Researcher: The target is the lysozyme inhibitor LprI-like N-terminal domain-containing protein from Methylophilus: MTFFKYLFVALLSLMSLSAFADTEIKPTQQPIDTWYEEKMAEETVSSTALMREITYQAQVKWEAEMNKVYKRLMQKLTKPQQNTLRNAQQQWLKFRNAEGKAILEIVSAQQGTIHPLSGTHRGMQLVRHRRLELISYEQEFEN

The starting design is a 64-residue minibinder: MNKTIPELAAELAVAVNMMFAVTDDMSEDEVKELAASMVESKEPGLSDDAKDELTDEVVRLVLS

Folding the sequences together gives this model.
Amino acid sequence: MTFFKYLFVALLSLMSLSAFADTEIKPTQQPIDTWYEEKMAEETVSSTALMREITYQAQVKWEAEMNKVYKRLMQKLTKPQQNTLRNAQQQWLKFRNAEGKAILEIVSAQQGTIHPLSGTHRGMQLVRHRRLELISYEQEFEN
Amino acid sequence: MNKTIPELAAELAVAVNMMFAVTDDMSEDEVKELAASMVESKEPGLSDDAKDELTDEVVRLVLS
Repeated sequence: MTFFKYLFVALLSLMSLSAFADTEIKPTQQPIDTWYEEKMAEETVSSTALMREITYQAQVKWEAEMNKVYKRLMQKLTKPQQNTLRNAQQQWLKFRNAEGKAILEIVSAQQGTIHPLSGTHRGMQLVRHRRLELISYEQEFEN
Repeated sequence: MNKTIPELAAELAVAVNMMFAVTDDMSEDEVKELAASMVESKEPGLSDDAKDELTDEVVRLVLS
């Protein structure tokens, strides 16, 4: 079987897998995602340092959105449930801080400049995904 | 923009209240743990002494 035949079959398989992922549970493109893509595409963004700055700004924006969902969810909970969720939110923040330190130490030990940007992007995605987790909890408690 | 410790503390006190929905019945030790986590999150590059100073000021503002 020729290399191009293998590549063609692999592309078809990837397209099928992507279609299934798209139809299961997939976060909808949000205004912050559009803002981030536009900022990262600007011609003046010409270094990994600038890309990391924009990625940090996106993380801050996602934190505000996470806090909105958290507040909305807290308003639906009993006092004991609020205390439990507050503890979970604190443990999540502690995890995020510890993860950031671990990634920084791993990146500092490795060659190349792509790893620091990937680490910053992972930090931003942690916040974006926490917002989605809180939305899913809200759906569980709306009964 | 460069921010002073009092300016940073004011912003972080708001962030603590928003991220954790702090209530009047929480102890100083509970608020301090939340504030320390927030300072580490927002200002990981500060020295340990500066982080402690900022944390103490955040706690003072949240409890004020």

Where do they meet?

Modeller: On a helical face of the target, where M66, Y70 and L93 lie among polar and charged residues. The binder presents M19 and F20 from its first helix, the following loop, and one side of its second helix. All structures and binding outcomes here are computed, not measured.

Researcher: What is your best estimate: does E40A in the binder strengthen, weaken or preserve binding?

Modeller: Preserves it, by this estimate, so the start remains the incumbent, our best so far. Alanine on the second helix gives up packing against target N97 and a salt bridge to K101, suggesting that both are dispensable.

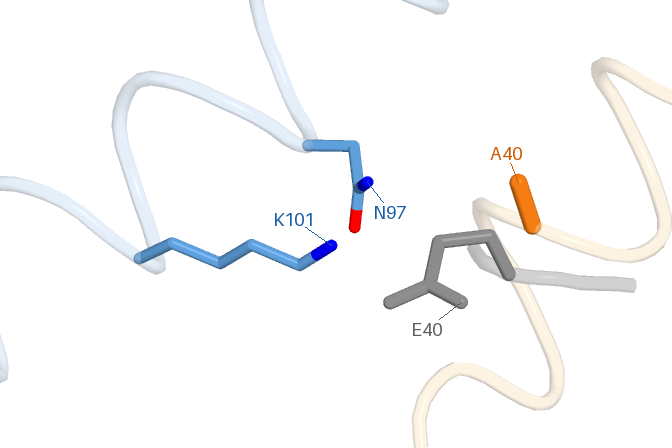
E40A beside target N97 and K101, with the old side chain gray, the new one orange and target residues blue. Dashes in these pictures mark polar contacts in a single prediction; the text follows the consensus of the predictions, so the two can differ.

Researcher: Claim: the L34F candidate and the incumbent bind about equally. True or false?

Modeller: False; predicted binding is far worse. L34, on the second helix, rests against target Q90. The larger ring may not fit there, though no reliable bound structure emerges to confirm that.

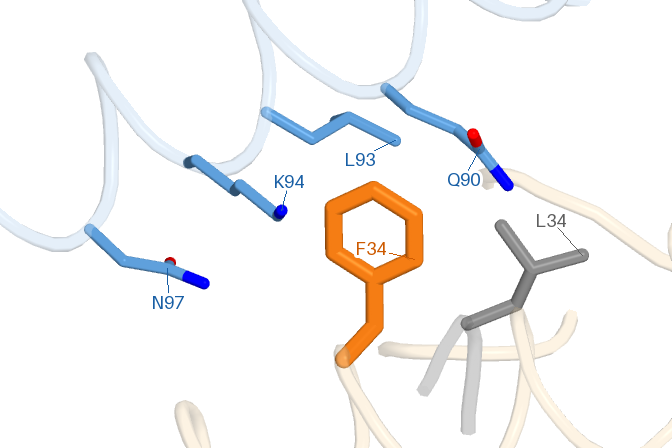
L34F with target Q90, L93, K94 and N97.

Researcher: What happens to binding with E33H?

Modeller: It is predicted to get much weaker. This second-helix glutamate pairs with target K94, and histidine removes the negative charge. That may be the cause, but the candidate's placement is uncertain.

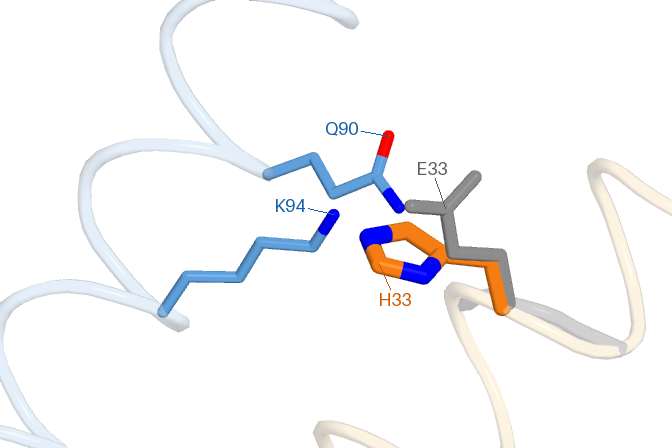
E33H overlaid on the incumbent's pose, with target Q90 and K94.

Researcher: Does S41E strengthen or weaken the complex?

Modeller: Weakens it, in the prediction. S41 on the second helix only grazes target L93, R96 and N97. Glutamate yields no dependable pose, so the contacts leave the loss unexplained.

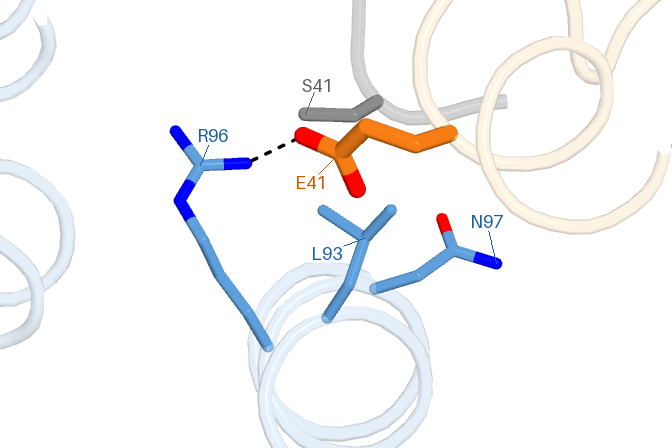
S41E near target L93, R96 and N97.

Researcher: Would you estimate that M19S strengthens, weakens or preserves binding?

Modeller: Weakens it greatly, by this estimate. Binder M19 lies against target E63, M66 and L93. A short, polar serine probably cannot cover that surface, and the candidate cannot be placed with confidence.

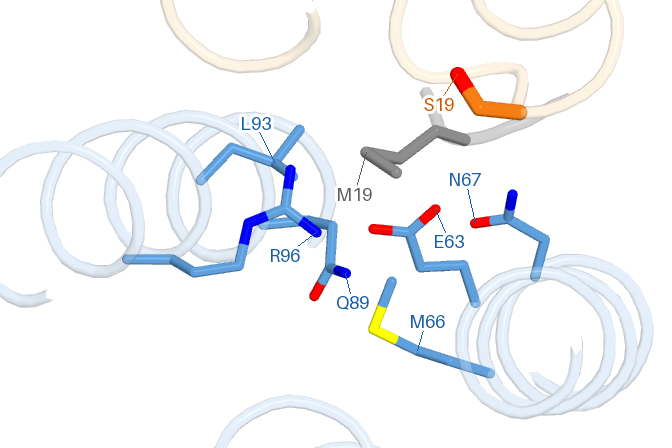
M19S among target residues including E63, M66 and L93.

Researcher: True or false: F20Y binds about as well as the incumbent?

Modeller: False; it is expected to bind far worse. Binder F20 nestles among target R86, Q89, Q90 and L93, with backbone hydrogen bonds to Y70 and R86. Tyrosine's position is unresolved, but its extra hydroxyl may be hard to accommodate.

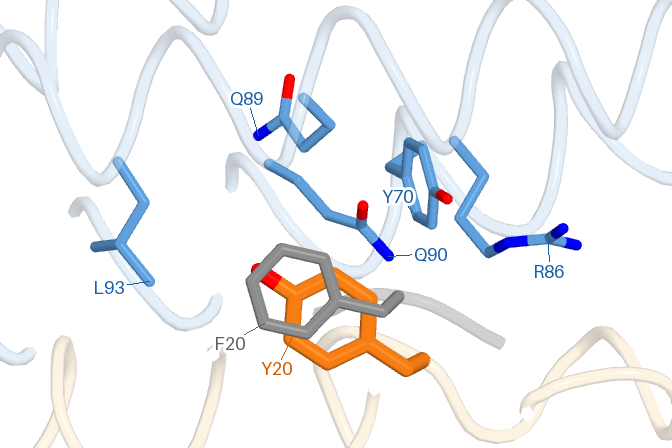
F20Y with target Y70, R86, Q89, Q90 and L93.

Researcher: What happens if we go with A21M?

Modeller: Predicted binding improves greatly, and this candidate becomes the incumbent. The loop alanine offers only a backbone hydrogen bond to target R86. Methionine keeps it and reaches Y70, K71 and M74, probably burying more nonpolar surface.

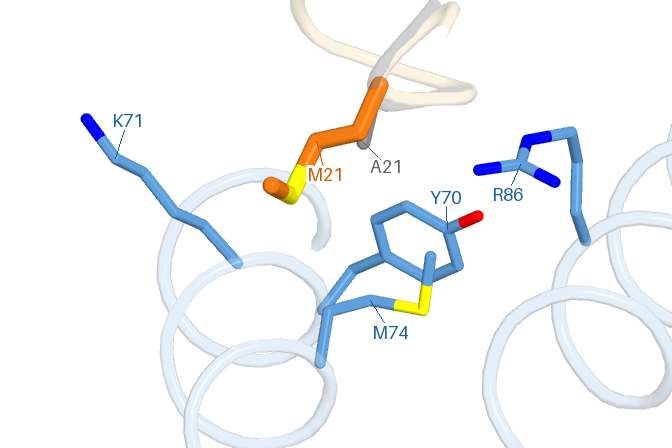
A21M with target Y70, K71, M74 and R86.

Researcher: With M21 in place, does F20K strengthen or weaken the complex?

Modeller: Weakens it sharply, as modelled. The binder sits differently, and lysine holds no lasting contact where phenylalanine had packing and backbone bonds. Alongside the tyrosine result, this suggests a need for a wholly nonpolar ring.

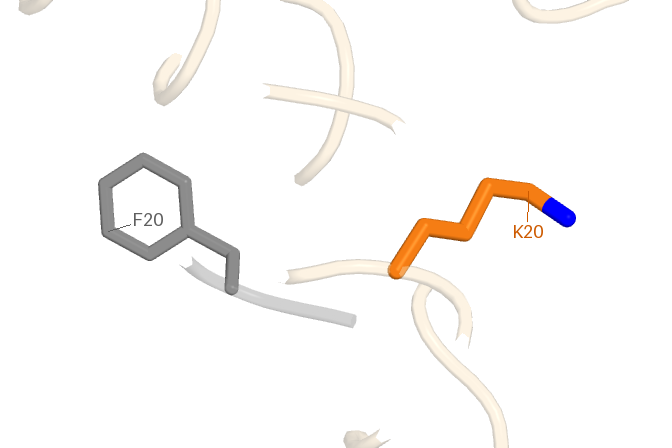
F20K, with the incumbent overlaid on the candidate's pose and no target residue close enough to draw.

Researcher: Your best estimate for M19I: stronger, weaker or preserved?

Modeller: Far weaker, by this estimate. The binding arrangement changes, and methionine's contacts with target E63, M66 and L93 have no stable substitute. Isoleucine is hydrophobic too, so length and flexibility seem to matter.

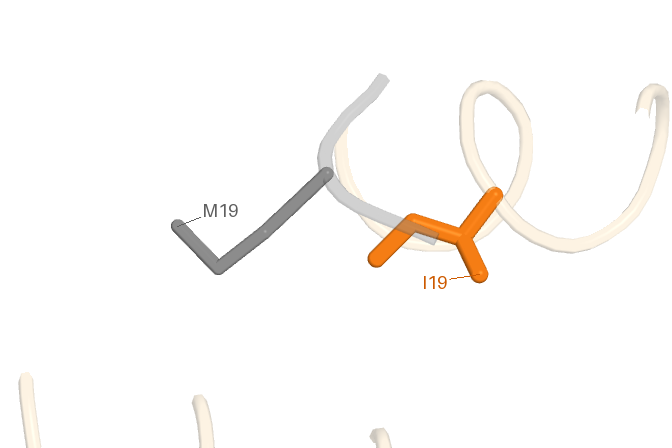
M19I, with the incumbent superimposed on the candidate's pose and no target residue in drawing range.

Researcher: Claim: M18L and the incumbent bind about equally. True?

Modeller: False; computed binding is far worse, with no trustworthy pose. M18 on the first helix merely brushes target N67 and Y70, which does not explain so large a drop.

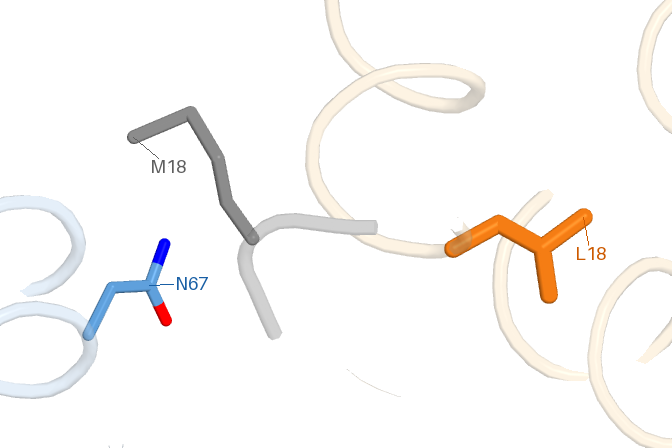
M18L overlaid on the incumbent's pose, beside target N67.

Researcher: What does T23I do to binding?

Modeller: It gets much weaker in the prediction. The loop threonine lightly touches target K79 and R86, whereas isoleucine finds no steady partner and the binder lies differently. Such faint contacts offer no clear explanation.

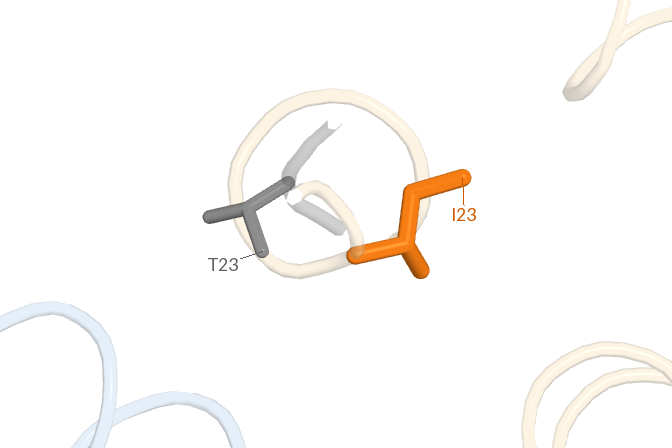
T23I, with the incumbent laid onto the candidate's pose and no target residue near enough to show.

Researcher: Does M18E strengthen or weaken the complex?

Modeller: Strengthens it, as predicted binding goes, so the incumbent now carries M18E+A21M. Where methionine hardly engages the target, glutamate packs against K71 and forms a salt bridge with it. Complementary charge is a plausible reason, and something leucine cannot supply.

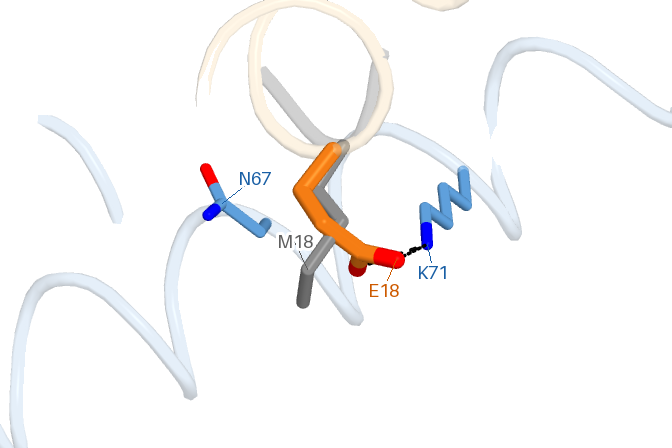
M18E with target N67 and K71.

Researcher: On this background, does M19S strengthen, weaken or preserve binding?

Modeller: Again it weakens it greatly, by this estimate. Serine loses methionine's packing and only skims target N67 and Y70. The binder shifts, bringing its F20 against target N67, Y70 and K71 and breaking the bridge from its E18. M19 thus appears to hold its neighbours in register.

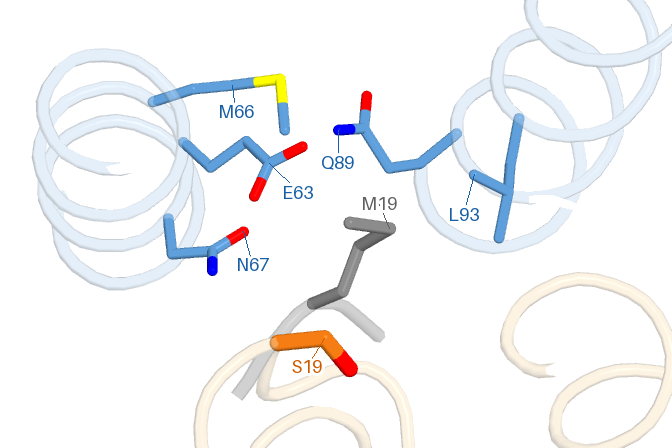
M19S with target E63, M66, N67, Q89 and L93.

Researcher: Claim: the S37D candidate binds about as well as the incumbent. True or false?

Modeller: False; it is predicted to bind better and takes over as incumbent. On the second helix, aspartate keeps serine's backbone hydrogen bond to target N97 and trades packing on L93 for a hydrogen bond to Q90, plus packing and a salt bridge with K94. These polar partners probably account for the gain. Elsewhere, binder M19 gains contact with target W92, while binder E18 loses its packing on K71 and binder E33 its backbone bond to Q90.

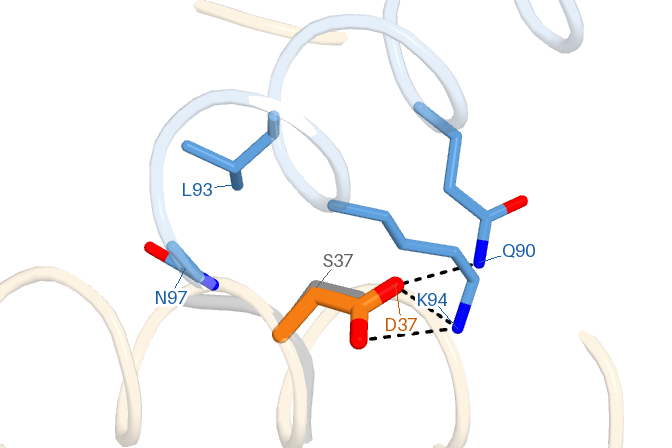
S37D with target Q90, L93, K94 and N97.

Researcher: What happens with E18D?

Modeller: Nothing really; predicted binding is roughly unchanged, and the incumbent stays. Its E18 now only grazes target N67 and Y70. Aspartate packs against N67 and K71 and bridges to the lysine, yet those added contacts bring no clear benefit.

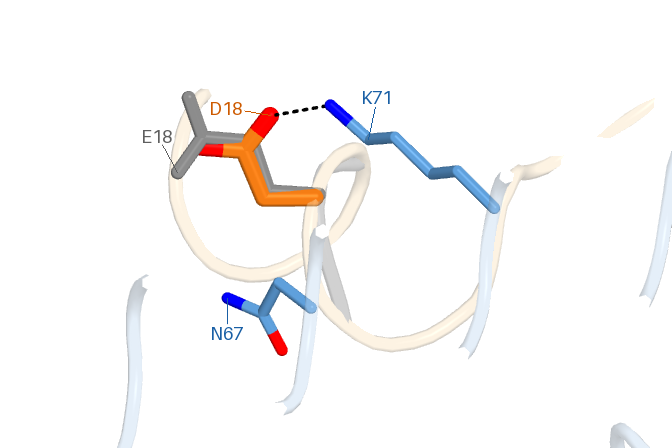
E18D beside target N67 and K71.

Researcher: Does D25Y strengthen or weaken the complex?

Modeller: Weakens it severely, in the model. The loop aspartate forms a salt bridge with target K79. Tyrosine instead hydrogen-bonds to N67 and packs against it, Y70, Q89 and L93, with the binder in another orientation. Those contacts apparently cannot make up for the original arrangement.

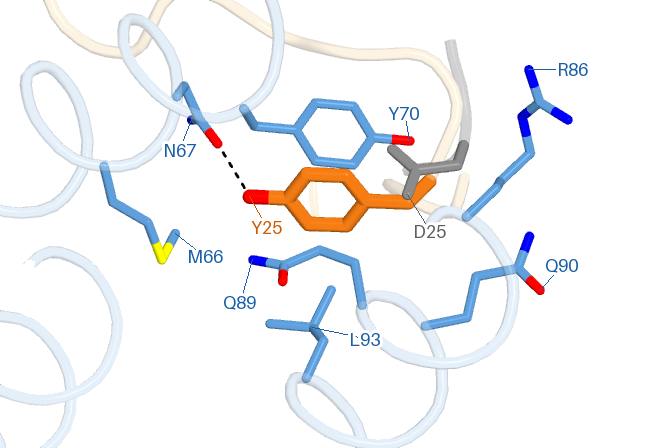
D25Y, with the incumbent overlaid on the candidate's pose, near target residues including N67, Y70, Q89 and L93.

Researcher: Which candidate is best overall?

Modeller: M18E+A21M+S37D, which has a confidently modelled interface and is predicted to bind far better than the start: MNKTIPELAAELAVAVNEMFMVTDDMSEDEVKELAADMVESKEPGLSDDAKDELTDEVVRLVLS

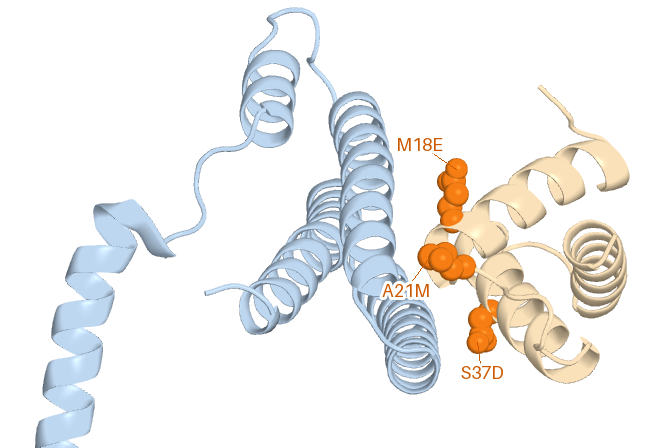
The whole final complex, target pale blue and binder pale orange, with the M18E+A21M+S37D side chains as orange spheres.

Researcher: What does this target want from a binder?

Modeller: The predictions favor a hydrophobic centre: a long, unbranched M19 against target E63, M66, W92 and L93; F20 among R86, Q89, Q90 and L93; and M21 reaching M74.

Around it, they favor acidic binder residues facing target lysines, notably D25 at K79 and D37 at K94. Position 18 accepts either glutamate or aspartate, although the glutamate's contact with K71 does not persist. Not every salt bridge counts equally, since binder E40 can become alanine at little predicted cost.

The replacements to avoid are serine or isoleucine at 19, tyrosine or lysine at 20, and aromatic rings in place of D25, E33 or L34. M18L, T23I and S41E also lower predicted binding, so a residue that scarcely meets the target is not necessarily free to change.